The target was odorant-binding protein 56g-1 from Drosophilinae: MKATLALTLLLSYLTAFLVTGDAPDIGKVTTACLNENGVSAQDFADLKSGATKPEDVKDNVKCATQCMLVKLGFMDAQGNVLTDSIKSKFASSPMASAVNTALATCGGVKGANPCDTAFQIMACLQKNSQAIASMMHS

The starting nanobody, numbered sequentially along its chain, was: QVQLQESGGGLVQAGGSLRLSCAASGSISSFAGLGWYRQAPGKQRELVAVIFGGVTGEADSVKGRFTISRDNAKNTVYLQMDSLRPEDTAVYYCNAISNDIIPERYWGQGTQVTVSS

Predicted complex (target, then binder):
Amino acid sequence: MKATLALTLLLSYLTAFLVTGDAPDIGKVTTACLNENGVSAQDFADLKSGATKPEDVKDNVKCATQCMLVKLGFMDAQGNVLTDSIKSKFASSPMASAVNTALATCGGVKGANPCDTAFQIMACLQKNSQAIASMMHS
Amino acid sequence: QVQLQESGGGLVQAGGSLRLSCAASGSISSFAGLGWYRQAPGKQRELVAVIFGGVTGEADSVKGRFTISRDNAKNTVYLQMDSLRPEDTAVYYCNAISNDIIPERYWGQGTQVTVSS
């Protein structure tokens, strides 16, 4: 039975540091950033399903992407990736090698502005993660 | 939508082995990350092993004893646990992170592993 374990996730928001550091829960960060940037449930669903192509993504969705990276401590308000902070946060994590690969592959990507930079970085991660998975499948 | 279901837990003697499986309802090749977490009574949930884009990692406490792998054709992630210790007693959870521009995280319901001395 798992119901009581689900209730402890709110407390982990404040204390989950062993692997991910002090970063907020990604689900709570996503919800906050969608709301702050006026991203409708339909627009979010269309992005998830692939109904919205990357070239058709609206500015508010791009800014929701930056909002998430800022709240997670991966990017500043000017759109700079906080590489040293990220590496330090994950240094003793099982994720360390994967995080270093992601930073090396996508951490230098720039867009037209901070929101677009965040969007382009996440698009780069998505593209490269799929390519790696396909290679593992073959 | 995406559902993760763990299996393979149980009671085992110290020094023994178990193989955990996590069956996904969708294609696991579409996830950016796949992993195993565990939570012992009174402790915080901790990441045990992860696959992200073909790169694997394991917690220091299980390195050399636990191995994460996947079979994309079966939509299944595995955790091979060898040289088990009483300290490995926990509920083990499968975890996935979607390969989306705005990522989402999914959890399985967990499977109990109990290692007796």

All structures and binding outcomes here were predicted by computation, and none was measured.

The first design, F52→I + D100→L + R105→W, was predicted to weaken binding greatly. In the starting nanobody, CDR2's F52 lay against target A98, while CDR3's D100 and R105 only grazed the target. The variant had no reliable placement, so its contacts could not explain the loss.

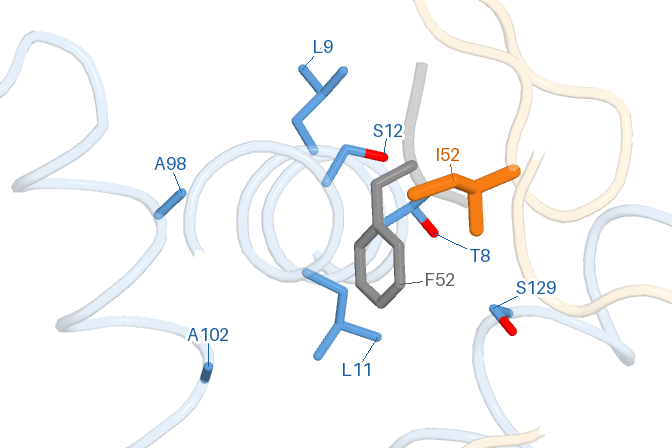
F52→I near target L9, S12 and A98, with the old side chain gray, the new one orange and target residues blue. The close-ups each come from a single predicted structure, whose polar contacts are dashed; the text counts only contacts that most of the models share.

With S29→E + A59→Y, also made from the start, the modelled interface deteriorated. In CDR1, serine had brushed target A133, and glutamate found no lasting partner. The larger tyrosine in CDR2 made firmer contact with target P94, but the nanobody adopted a different pose. The start remained the running best.

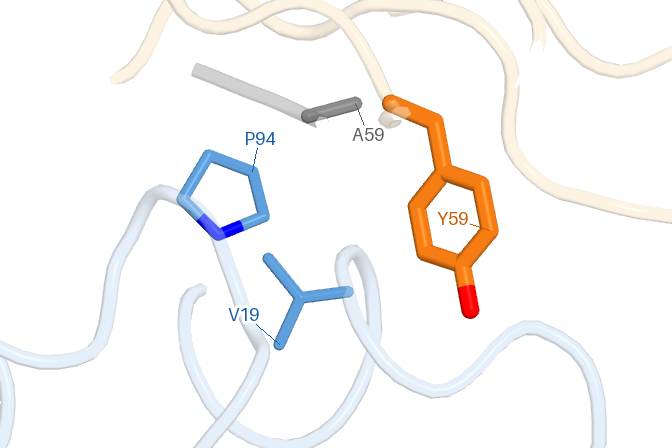
A59→Y with target V19 and P94.

G53→F + E104→L improved the modelled interface and became the running best. In CDR2, glycine had scarcely reached target I132, whereas phenylalanine packed against L125, S129 and I132 and formed a backbone hydrogen bond with A133. In CDR3, leucine gave up the salt bridge to target K48, stayed against F44 and K48, and added T30. The pose shifted, and the extra nonpolar contact may have helped, though neither swap was tested alone.

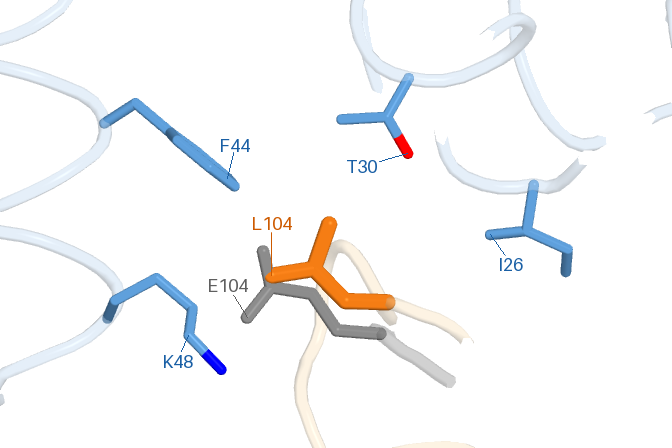
E104→L among target T30, F44 and K48.

Next came D100→N + I102→L + P103→G in CDR3, and the modelled interface deteriorated sharply. In the running best, D100 paired with target K48, I102 sat against target F44, L47 and M68, and P103 against M68 and M122. No dependable pose emerged. Removing a charge, reshaping a side chain and loosening the backbone could each have contributed.

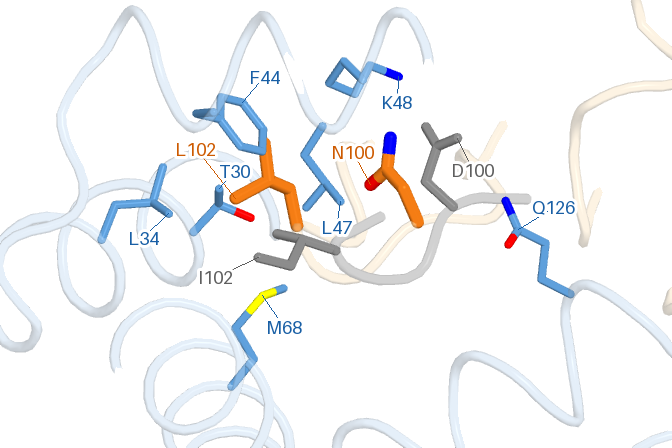
I102→L + D100→N, overlaid on the earlier pose, near target F44, L47 and K48.

G33→F + L104→E + R105→Q was predicted to strengthen binding and was carried forward. Phenylalanine gave CDR1 a hydrophobic contact with target M95 that glycine had lacked. Glutamate restored the salt bridge to target K48, and glutamine stayed against target I26 while adding a hydrogen bond to its backbone. Both leucine and glutamate at 104 had now appeared in improved designs, so the salt bridge's own worth was unclear.

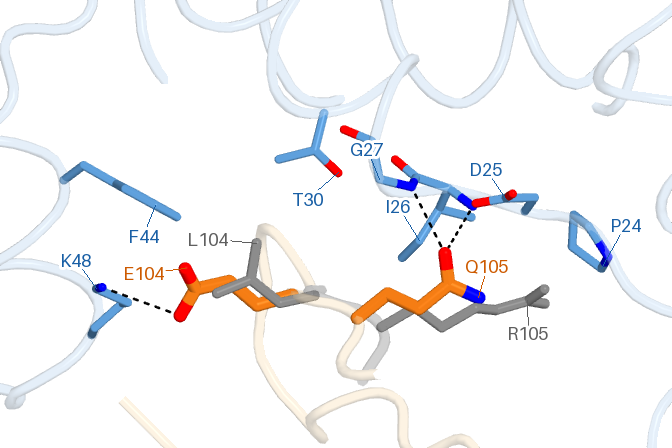
R105→Q + L104→E beside target I26, F44 and K48.

The modelled interface deteriorated badly with G54→Y + V55→S + Q105→L. In CDR2, tyrosine lost glycine's backbone hydrogen bond to target H137, and serine traded valine's contact with M136 for a hydrogen bond to A133. Leucine, unable to make glutamine's side-chain hydrogen bond, lay against target V19. The pose shifted, and binder F33 and L47 both left target M95, which may have been costly.

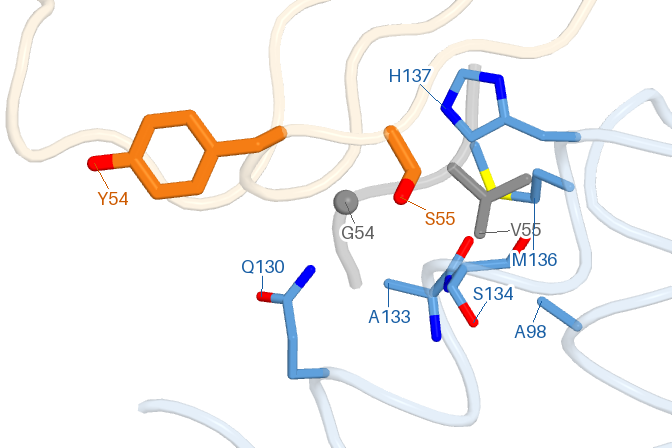
V55→S + G54→Y near target A133, M136 and H137.

D100→T + I101→V + I102→W was also predicted to weaken binding severely. Binder position 100 made little contact either way. I101 had nestled against target F119, M122 and A123, but valine met T4, L5 and L47 instead. Tryptophan kept target L34 and F44 and spread onto L7, T30 and M68. Its bulk may have helped displace CDR3 in the shifted pose.

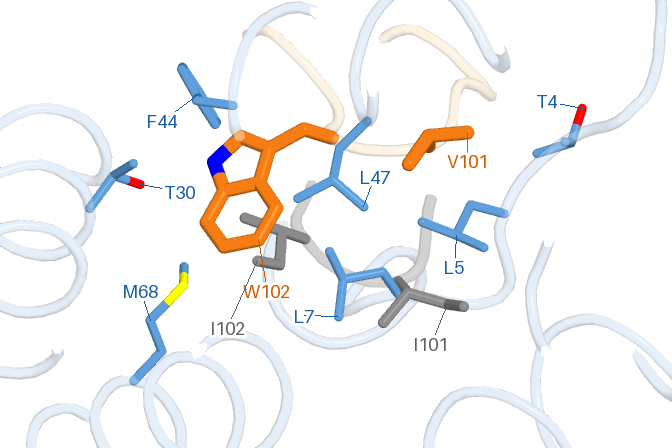
I102→W + I101→V among target T4, L5, L7 and F44.

For F52→W + G54→Y + P103→V, the prediction was much weaker binding. F52 had rested on target M95, A98 and V99, while the backbones of G54 and P103 hydrogen-bonded to target H137 and T30, respectively. Two enlarged CDR2 residues might have crowded the site, but no trustworthy pose was available to check this.

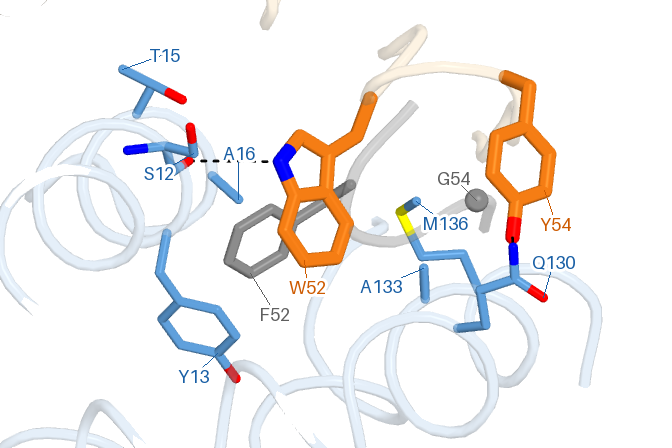
F52→W + G54→Y with target Y13, Q130 and M136.

With F33→D + P103→R, the modelled interface deteriorated steeply. Both original residues had faced target methionines, F33 against M95 and P103 against M68 and M122. Burying charges on such nonpolar surfaces is generally costly, a plausible explanation, although the variant could not be placed with confidence.

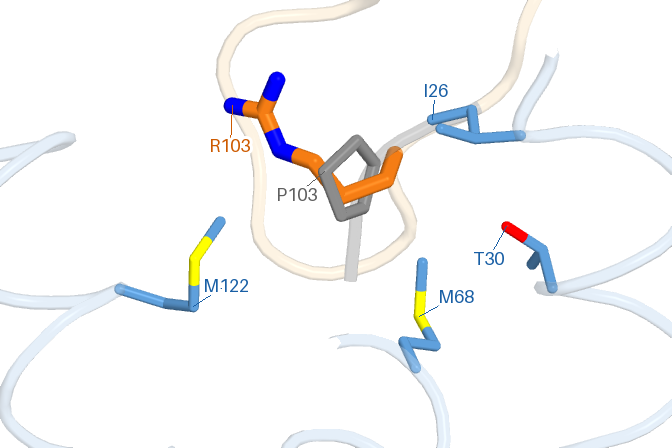
P103→R, superimposed on the earlier pose, near target I26, M68 and M122.

F53→L + D100→L + P103→L was predicted to strengthen binding, giving a new running best. As the pose shifted, L53 kept target L125 and S129 and exchanged I132 for A102 and N128. Where aspartate had made only glancing contact, L100 packed against target M122 and L125 and hydrogen-bonded through its backbone to Q126. L103 lost proline's hydrogen bond to target T30 but lay against I26 and M68. Together, the leucines seemed to suit these largely nonpolar helical surfaces, although D100→L had also been in the unsuccessful first design.

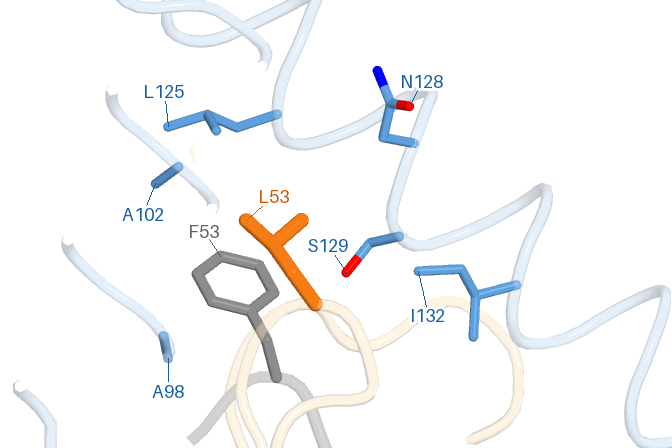
F53→L among target A102, L125, N128 and S129.

L53→A + I102→R + E104→D made the modelled interface deteriorate markedly. Of leucine's partners, alanine retained only target A102. Arginine hydrogen-bonded to the backbone of target L47 but lost F44, while aspartate preserved the salt bridge to K48. Binder N99 and I101 also lost hydrogen bonds. Keeping the charge pair apparently could not offset these losses.

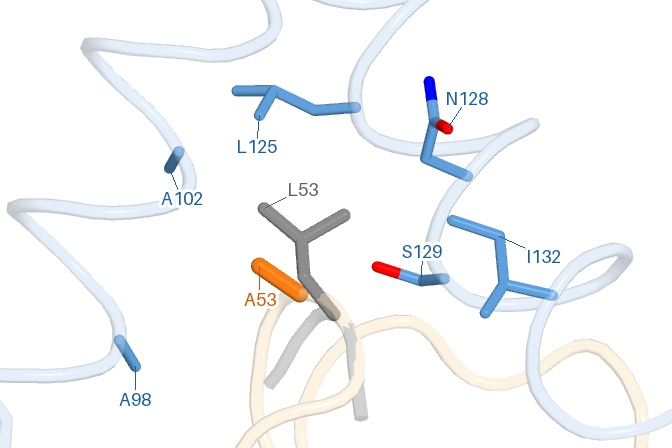
L53→A with target A102, L125 and S129.

Binding was predicted to weaken greatly with L53→E + I97→V. Glutamate left leucine's site around target L125 for A133, and in CDR3 valine met target T15, where isoleucine had skimmed I26. The nanobody took a different pose, perhaps because the site around L125 accommodated a charge poorly.

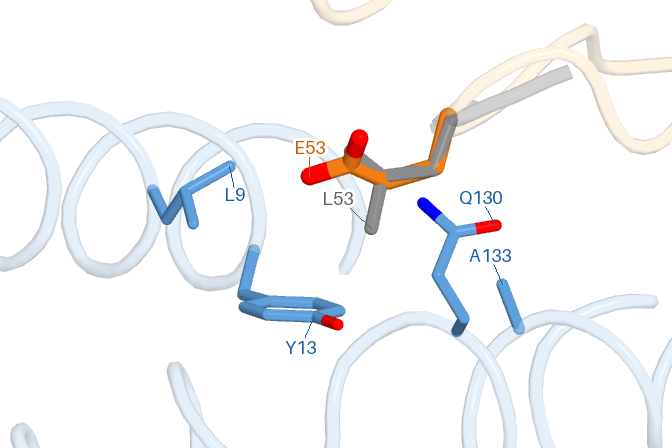
L53→E near target Q130 and A133, with the old binder overlaid on the new pose.

F33→Y + F52→N + I102→R brought a large deterioration in the modelled interface. F33 and F52 had shared target M95, and I102 had lain against target F44, L47 and K48. Each swap added polarity at a largely hydrophobic contact, but without a credible pose that explanation remained tentative.

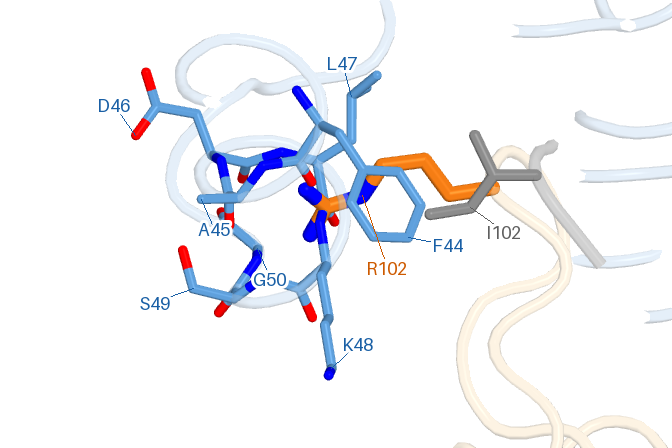
I102→R, laid onto the earlier pose, beside target F44, L47 and K48.

The single CDR1 swap F31→L improved the modelled interface and was kept. Phenylalanine had only brushed target S129, and leucine had no steady partner. Neighbouring binder S30 even lost its backbone hydrogen bond to target Q126 and its packing against Q130. The contacts did not explain this gain.

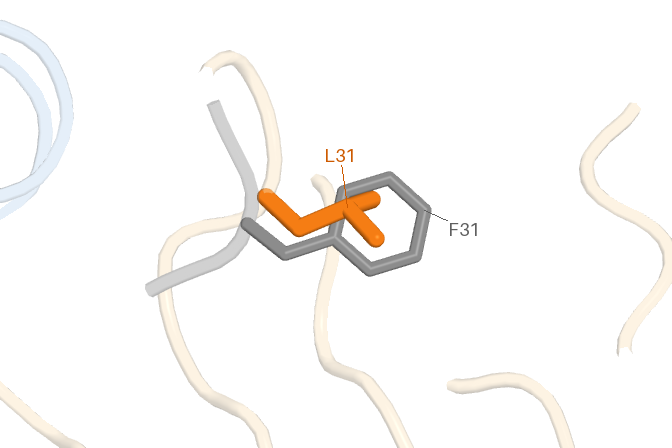
F31→L, with no target residue near enough to draw.

L103→I was predicted to weaken binding. Both isomers touched target I26 and M68, but binder L100 lost its contact with target M122, even as framework Y37 gained target T20 and G21. Branching closer to the backbone may have disturbed the fit of CDR3, and leucine stayed.

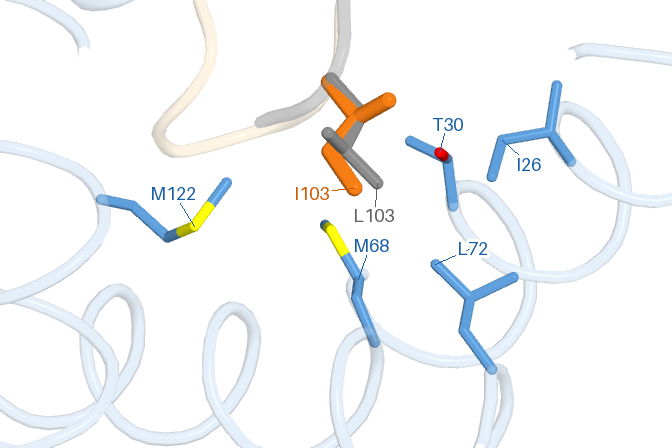
L103→I among target I26, M68 and M122.

With A32→N + L53→P, the modelled interface deteriorated sharply. Asparagine in CDR1 settled against target S129, which alanine had only grazed. Proline, however, reached just S129 and I132, giving up leucine's contacts with target T101, A102, L125 and N128. Binder S98 also lost its backbone hydrogen bond to target Q126. Proline's short, rigid ring may have fitted poorly.

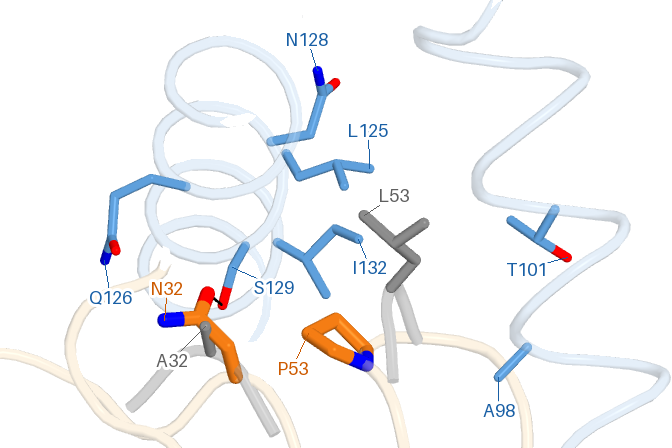
L53→P + A32→N near target L125, S129 and I132.

The best design overall carried F31→L + G33→F + G53→L + D100→L + P103→L + R105→Q. Its interface was modelled with confidence, and it was predicted to bind far more strongly than the start.

Its sequence was: QVQLQESGGGLVQAGGSLRLSCAASGSISSLAFLGWYRQAPGKQRELVAVIFLGVTGEADSVKGRFTISRDNAKNTVYLQMDSLRPEDTAVYYCNAISNLIILEQYWGQGTQVTVSS

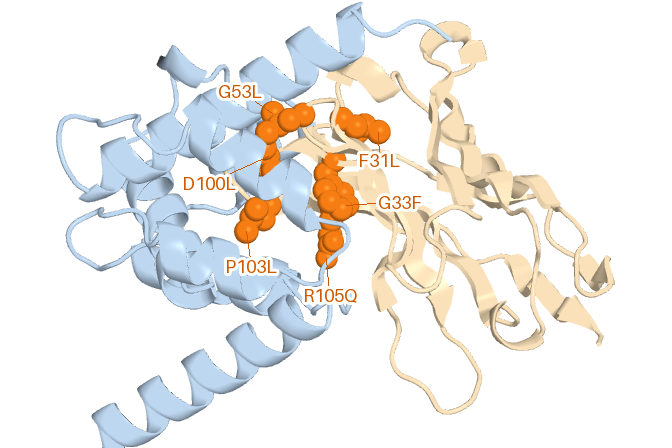
The whole final complex, with the target pale blue, the binder pale orange and side chains differing from the start as orange spheres.

For this target, the predictions favored a hydrophobic CDR3 stretch: binder L100 against target M122 and L125, I101 against F119, I102 against F44 and L47, and L103 against I26 and M68. Backbone hydrogen bonds to target Q126 and T65 accompanied it, as did binder E104's salt bridge to K48, though that charge did not appear essential. Outside CDR3, they favored phenylalanines at binder 33 and 52 against target M95, and a sizeable nonpolar residue at 53 against target L125.

They disfavored designs that put charges at binder 33, 53, 102 or 103, placed alanine or proline at 53 or tyrosine at 54, or replaced F52 or I102. Those lessons came from combined swaps. Only two preferences were isolated, leucine over phenylalanine at 31 and leucine over isoleucine at 103.